# Mutating a helical minibinder against a DNA repair methyltransferase

The surface covered by the binder lay in the N-terminal part of a methylated-DNA--protein-cysteine methyltransferase from the Bacteroidota/Chlorobiota group. It comprised a strand near the start of the chain, a neighbouring helix and the loops at either end of that helix.

Target sequence: MISTSYFNSPVGTLFLGANEEGVVFVEFASESDRAAQQARLRKKLKDEFIEGTNPHLAKLEVQLSSYFAGKLKKFDLPLKLNGTDFQKKVWNSLLDIPFGETRSYGDQAKAIGKPSAVRAVANANGDNLISIVIPCHRVIGSDGSLTGYGGGLPNKQWLLNHEKQNF

The binder began as this 70-residue helical design: EGLSEEEMVEYFLRIRKLAKEMGFSREEEREFLQRIAEAINKGEMTAEEMERLIRLLEEMAEERRRRRSQ

Modelled complex:
């Protein structure tokens, strides 16, 4: 059972989920079809959603509020990662990228000991279910290009500017 | 200093329970808590003011429960 809520933010409405173990997802809420988004997430996570709260979801909301105010620079939350061992390795490497810094996809591949796996690392970043808290927005092209982001490039740019201004 | 993070989490859980008892919609609860969080983060709400707010909400909820049981 995953407790869910919506969270209004400068980068749009976020869809949040947590279970008894920790935060399961932070997603940009669909602008066109929230019900379809929820159905896809339920199928992917093989779990049911109940709108409400739990201690982990409340802590996430507090920390997101502080992050967007420019006061929180490192999230400290239990996370429940749902993915392959490779995905988890990539996602854990993202947690090491400090607020206000960026890395290239090649830097990520090197950090996990697989320097030739740049495309696989980029794909794993794109599969990140816990946006912002697992900071895949901090990974950019080696030329400085934003390349891609699940929340869209305007939101990626906003998050990077926000962190630079509050660094 | 203001509220610790653990205090904020505890108060948010209490406020959600009280707001539900007082008939807030889930959207109203969310907006209320986010405004409180924003005020705290801007330095516009002290720990003492938050404690007063929580006690007031608790008194109002107890008053409503007492009236309903009469």
């Amino acid at each position: 059972m995953i407790s869910t809520s919506y969270f209004n933010s400068p980068v749009g409405t976020l869809f949040l989920g947590a279970n008894e173990e920790g935060v399961v997802f932070v997603e940009f809420a669909s602008e066109s079809d929230r019900a379809a988004q929820q159905a896809r997430l339920r199928k992917k996570l093989k779990d049911e959603f109940i709108e409400g709260t739990n201690p982990h979801l409340a802590k996430l909301e507090v920390q997101l509020s502080s992050y967007f105010a420019g006061k929180l620079k490192k999230f400290d939350l239990p996370l429940k990662l749902n993915g392959t061992d490779f995905q988890k390795k990539v996602w854990n490497s993202l947690l090491d990228i400090p607020f206000g810094e960026t890395r290239s996809y090649g830097d990520q591949a090197k950090a996990i000991g697989k320097p030739s796996a740049v495309r696989a690392v980029a794909n794993a970043n794109g599969d990140n279910l816990i946006s912002i808290v697992i900071p895949c927005h901090r990974v950019i092209g080696s030329d400085g290009s934003l390349t891609g982001y699940g929340g869209g490039l305007p939101n990626k740019q906003w998050l990077l500017n926000h962190e630079k201004q509050n660094f | 200093e203001g509220l610790s993070e653990e205090e904020m989490v505890e108060y948010f859980l209490r406020i959600r329970k009280l707001a539900k008892e007082m008939g807030f919609s889930r959207e109203e609860e969310r907006e209320f808590l986010q405004r409180i969080a924003e005020a705290i983060n801007k330095g516009e709400m002290t720990a003492e003011e938050m404690e007063r707010l929580i006690r007031l909400l608790e008194e109002m909820a107890e008053e409503r429960r007492r009236r309903r049981s009469q």

Each mutant was compared with its parent, the best design up to that point. Every gain, loss or tie described here, like every structure, was estimated by computation and not measured.

## Gln34 to Leu

Gln34, in the binder's second helix, was changed to leucine. The starting design had no reliable placement on the target, so the glutamine had no assignable partners. The mutant ranked worse. Its placement was also uncertain, leaving no contacts to explain the result.

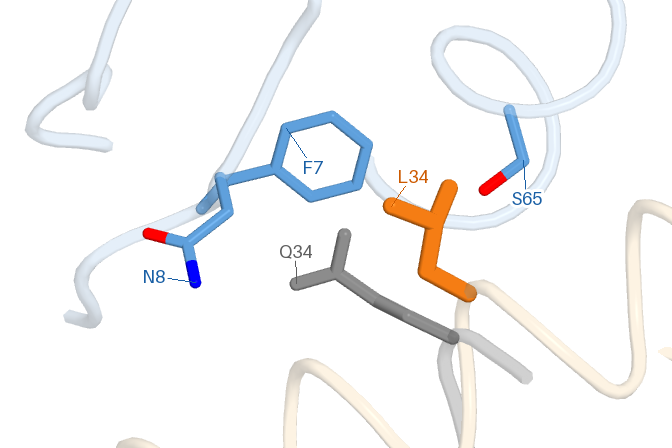
Binder Gln34 (gray) to Leu (orange), with target Phe7, Asn8 and Ser65 in blue. The close-ups each come from a single predicted structure, whose polar contacts are dashed; the text goes by what most predictions agree on, which may be fewer bonds.

## Met60 to Leu

Leucine replaced Met60, a residue of the binder's third helix with no established target contacts. The ranking stayed about the same. This exchange of hydrophobic side chains left the binding mode unresolved, and the starting design remained the parent.

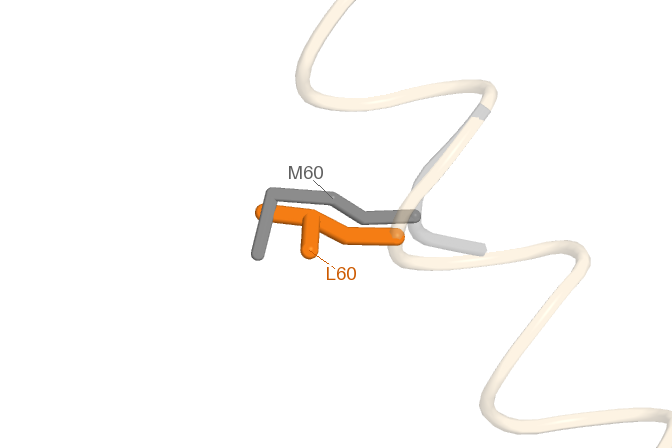
Met60 to Leu, with the old binder laid onto the new pose and no target residue near enough to draw.

## Glu5 to Asp

Glu5, in the binder's first helix and likewise without defined partners, was shortened to aspartate. This mutant ranked worse. The charge was preserved, but without a dependable model of the complex the loss could not be traced to a contact.

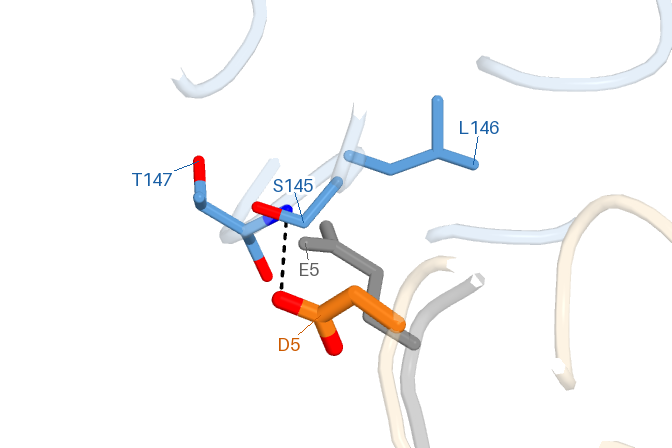
Glu5 to Asp, with the old binder laid onto the new pose, beside target Ser145, Leu146 and Thr147.

## Phe12 to Val

Phe12, another first-helix residue with no assignable contacts, became valine. The mutant ranked better and became the parent.

The binder now had a credible position on the target, with Val12 resting against Ala58 of the target helix. The aromatic ring may have been too bulky to let the helices approach, whereas valine offered a hydrophobic surface in less space.

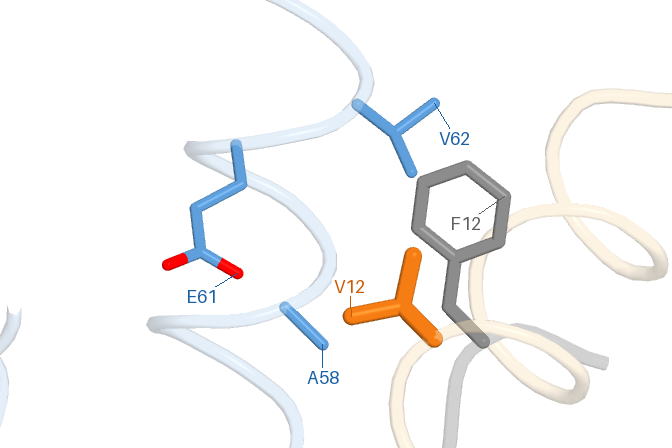
Phe12 to Val, with target Ala58, Glu61 and Val62.

## Gln34 to Asp

In the new parent, binder Gln34 lay against target Asn8 and formed a hydrogen bond with it. Changing it to aspartate gave a mutant that ranked far worse.

The complex could no longer be modelled with confidence. Aspartate is shorter than glutamine, and its charged side chain cannot donate a hydrogen bond. Together with the earlier leucine result, this suggested that the position suited a long, neutral, polar side chain.

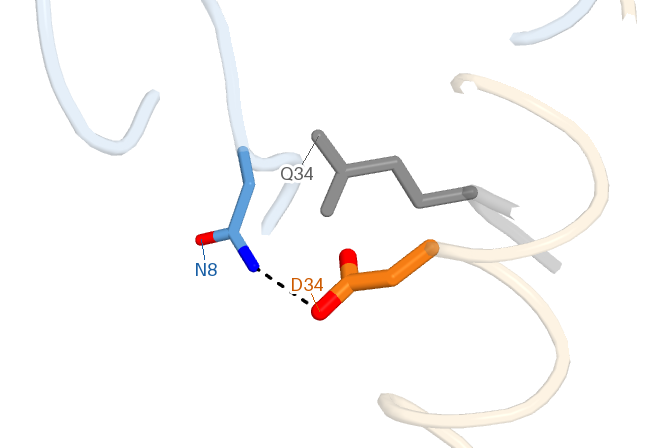
Gln34 to Asp, with target Asn8.

## Glu5 to Leu

Binder Glu5, which now touched and hydrogen-bonded to target Gln63, was replaced by leucine. The result ranked far worse, and the binder lost its defined placement. Leucine has no polar group to offer an amide, so the hydrogen bond may have helped to locate this end of the first helix. Since aspartate had also ranked worse, reach perhaps mattered along with polarity.

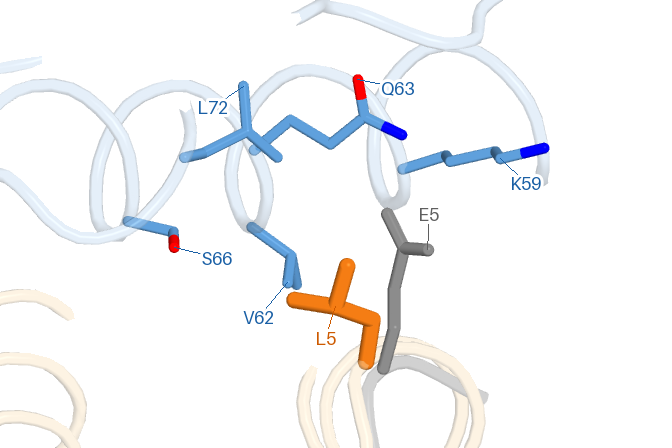
Glu5 to Leu, with target Lys59, Val62, Gln63, Ser66 and Leu72.

## Arg30 to Phe

Phenylalanine replaced Arg30 in the binder's second helix. The arginine had stretched along target Tyr6, Phe7 and Asn8, hydrogen-bonding to Asn8 while lying near the like charge of target Arg34. The mutant ranked far worse.

No trustworthy arrangement of the two proteins remained. Any relief from charge repulsion was apparently outweighed, perhaps because a rigid, nonpolar ring fitted poorly beside the strand's polar groups.

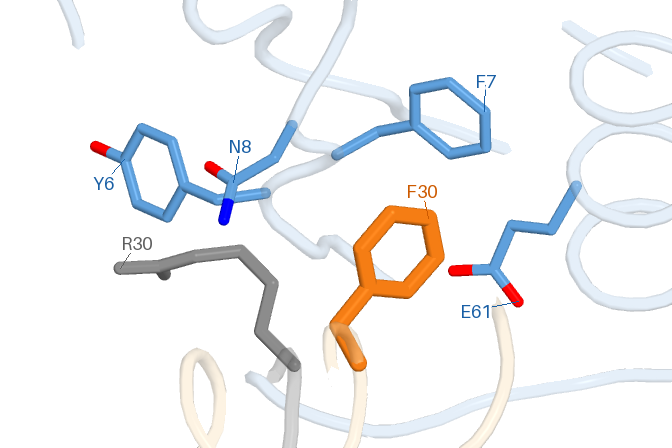
Arg30 to Phe, with target Tyr6, Phe7, Asn8 and Glu61.

## Ala37 to Leu

Ala37, in the binder's second helix, only grazed target Ser65. With leucine in its place the design ranked far better, and the mutation joined Val12 in the parent.

Leu37 packed against target Val62 and Ser65, probably filling space that a methyl group had left open. Nearby contacts shifted too. Binder Gln34 met target Phe7 and moved its hydrogen bond to the backbone of Asn8, binder Glu5 reached target Lys59, and binder Leu13 drew away from target Thr53.

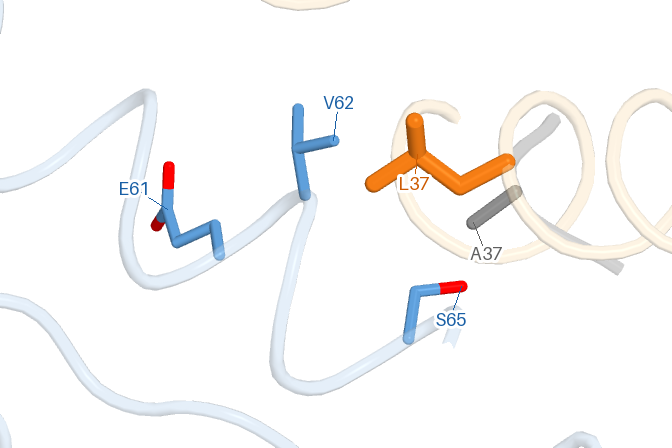
Ala37 to Leu, with target Glu61, Val62 and Ser65.

## Arg16 to Pro

Proline was substituted for Arg16 of the binder's first helix, which had leaned on target Thr53 and formed a salt bridge with target Glu61. The mutant ranked worse.

Pro16 made no consistent contact, and binder Leu13 lost touch with target Pro55. Besides removing the salt bridge, proline may have distorted the helix, because it lacks the backbone NH used in helical hydrogen bonds.

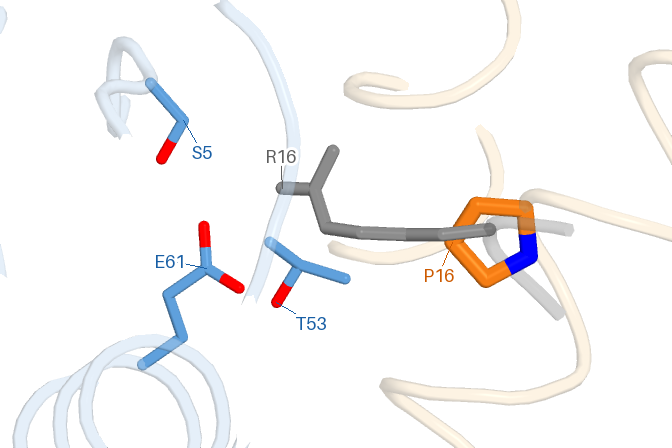
Arg16 to Pro, with target Ser5, Thr53 and Glu61.

## Leu37 to Val

Binder Leu37, seated against target Val62 and Ser65, was shortened to valine. This design ranked far worse than the parent.

Like the original alanine, Val37 merely brushed Ser65. Binder Asn41 also lost its hydrogen bond to the Ser65 backbone and its contact with target Ala69, and binder Glu5 parted from target Lys59. Valine seemed too short to span the gap to Val62.

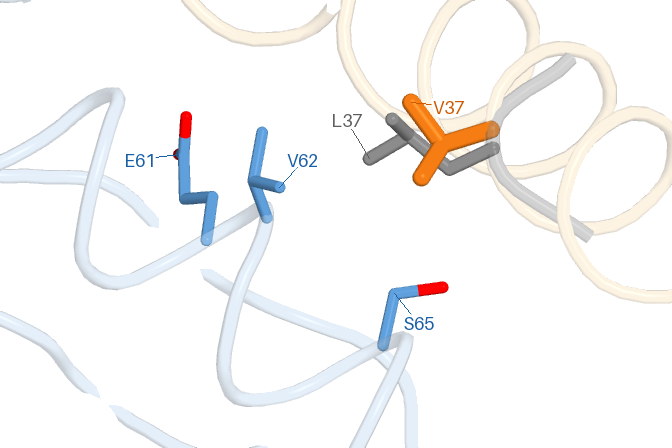
Leu37 to Val, with target Glu61, Val62 and Ser65.

## Leu37 to Ile

The same leucine, with its contacts to target Val62 and Ser65, was exchanged for its isomer isoleucine. The mutant ranked far worse.

Ile37 kept Ser65 but missed Val62, and binder Asn41 lost its hydrogen bond to the Ser65 backbone. Since the two side chains have nearly the same volume, shape was the likely cause. Isoleucine and valine branch next to the backbone, whereas leucine carries its fork one carbon farther out.

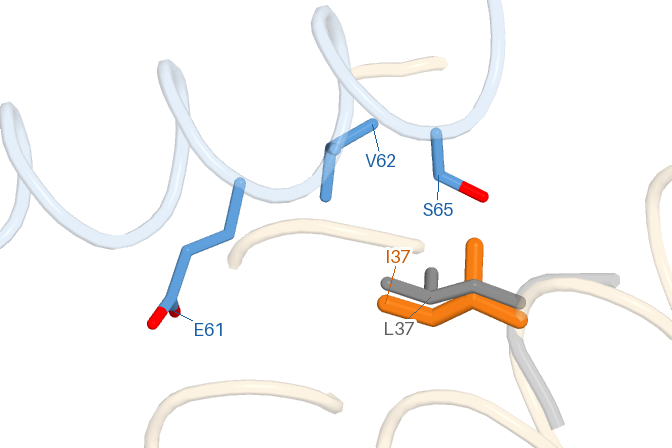
Leu37 to Ile, with target Glu61, Val62 and Ser65.

## Arg30 to Asp

Binder Arg30, which in the current parent touched only target Tyr6, was changed to aspartate. The charge reversal ranked better and was carried forward with Val12 and Leu37.

Asp30 sat against target Ser5 and hydrogen-bonded to the backbone of Tyr6. Binder Arg26 gained hydrogen bonds to the backbone of target Thr4 and Gly52, and also packed against Gly52. A short hydrogen-bond acceptor probably suited the strand better than either arginine or phenylalanine, enough to offset the like charge of nearby target Glu61.

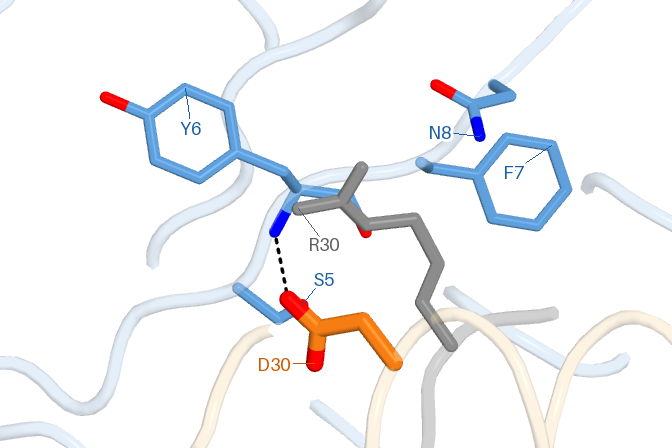
Arg30 to Asp, with target Ser5, Tyr6, Phe7 and Asn8.

## Leu13 to Asp

Aspartate replaced Leu13 of the binder's first helix, which had covered target Asn54, Pro55 and Ala58. The mutant ranked worse.

Asp13 made only glancing contact with target Thr53. Binder Arg26 gained a hydrogen bond to the backbone of target Glu51 but stopped packing against Gly52. The likely cost was the loss of hydrophobic cover at the start of the target helix.

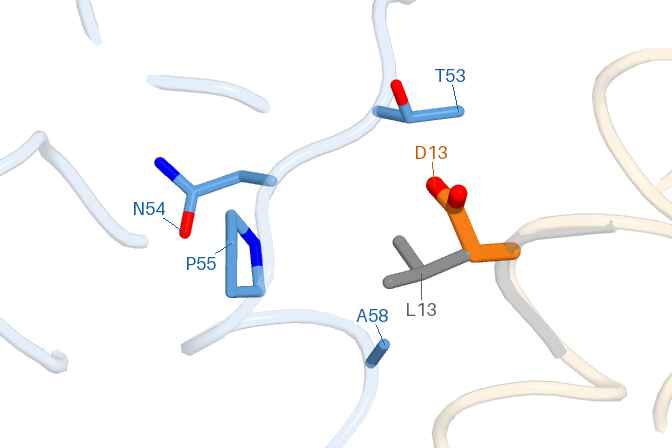
Leu13 to Asp, with target Thr53, Asn54, Pro55 and Ala58.

## Val9 to Thr

Val9, in the binder's first helix, contacted target Ala58, Lys59 and Val62. Its mutation to threonine left the ranking essentially unchanged, and the parent was kept. Thr9 still met Ala58 and Lys59, though not Val62, while binder Leu13 picked up target Thr53. Threonine's similar shape probably made the hydroxyl tolerable.

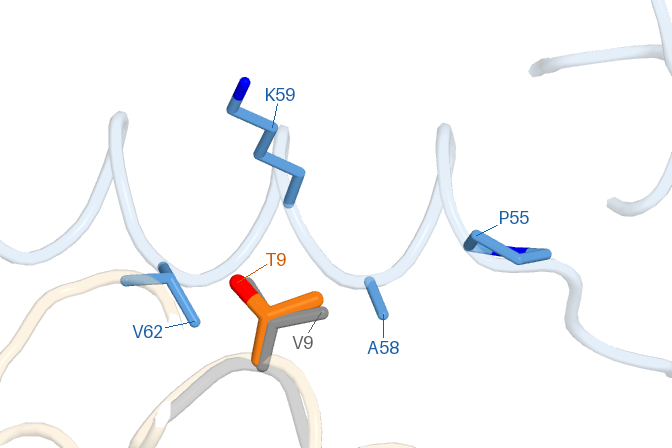
Val9 to Thr, with target Pro55, Ala58, Lys59 and Val62.

## Met8 to Ala

Binder Met8, which lay against target Val62, was trimmed to alanine. The mutant ranked about level with the parent and was not adopted. Ala8 still touched Val62, suggesting that the outer part of the methionine added little to predicted binding.

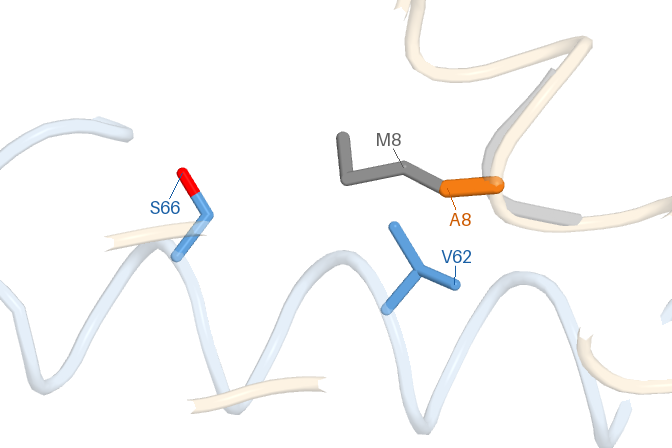
Met8 to Ala, with target Val62 and Ser66.

## Val9 to Ile

Binder Val9, in contact with target Ala58, Lys59 and Val62, was enlarged to isoleucine. The two designs ranked about the same, so valine stayed. Ile9 touched Lys59 and Val62 but not Ala58. As with threonine, a side chain branched next to the backbone appeared to preserve enough of the packing.

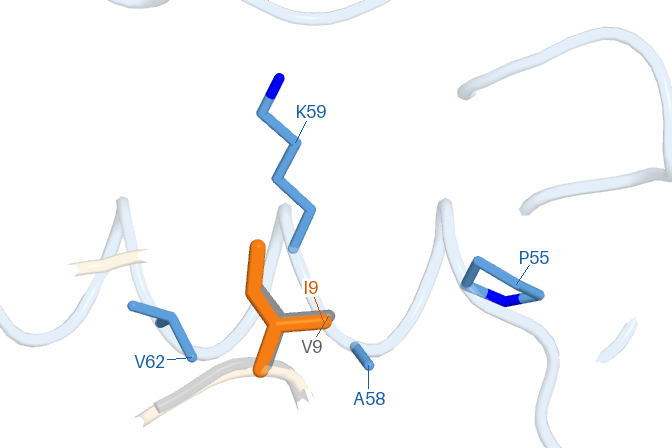
Val9 to Ile, with target Pro55, Ala58, Lys59 and Val62.

## Leu37 to Arg

Arginine replaced binder Leu37, which in this parent touched target Glu61 as well as Val62 and Ser65. The mutant ranked worse.

Arg37 retained those partners, reached target Phe7 and formed a salt bridge with Glu61. However, binder Val12 lost target Ala58, and binder Gln34 lost Phe7. The long, charged side chain may have disturbed its neighbours and cost more to bury than the salt bridge repaid.

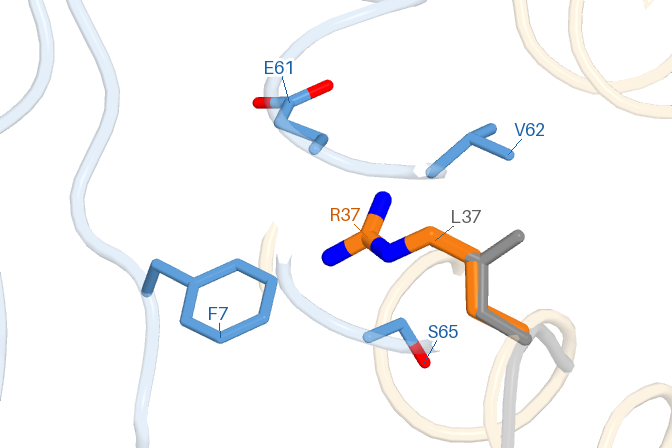
Leu37 to Arg, with target Phe7, Glu61, Val62 and Ser65.

## Phe12 to Val, Arg30 to Asp and Ala37 to Leu together

The best design carried these three mutations. It ranked far better than the starting design, and its interface was predicted with confidence.

Final sequence: EGLSEEEMVEYVLRIRKLAKEMGFSREEEDEFLQRILEAINKGEMTAEEMERLIRLLEEMAEERRRRRSQ

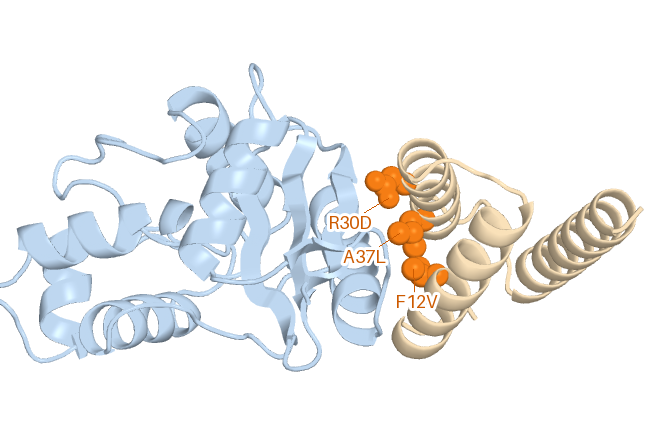
The final complex, with the target pale blue, the binder pale orange and the mutated side chains Val12, Asp30 and Leu37 as orange spheres.

## What the predictions favored

Against the target helix, the predictions favored hydrophobic side chains of well-matched size. Binder position 37 did best with leucine, which reached target Val62 where alanine, valine and isoleucine did not. Position 12 preferred valine to phenylalanine opposite target Ala58, and position 13 preferred leucine to aspartate near target Pro55. Positions 8 and 9 were more permissive, accepting alanine at the former and threonine or isoleucine at the latter.

Along the target strand, the models favored polar side chains that hydrogen-bonded to the backbone: binder Asp30 to Tyr6 and binder Gln34 to Asn8. Longer charged residues flanked the hydrophobic patch, with binder Glu5 pairing with target Lys59 and Gln63, and binder Arg16 with target Glu61. Binder Arg26 and Asn41 added hydrogen bonds at the ends of the site, although neither was tested by mutation.

The changes to avoid were aromatic bulk at binder positions 12 and 30, aspartate at 13, arginine or early branching at 37, proline at 16, and leucine or aspartate in place of the long polar side chains at 5 and 34.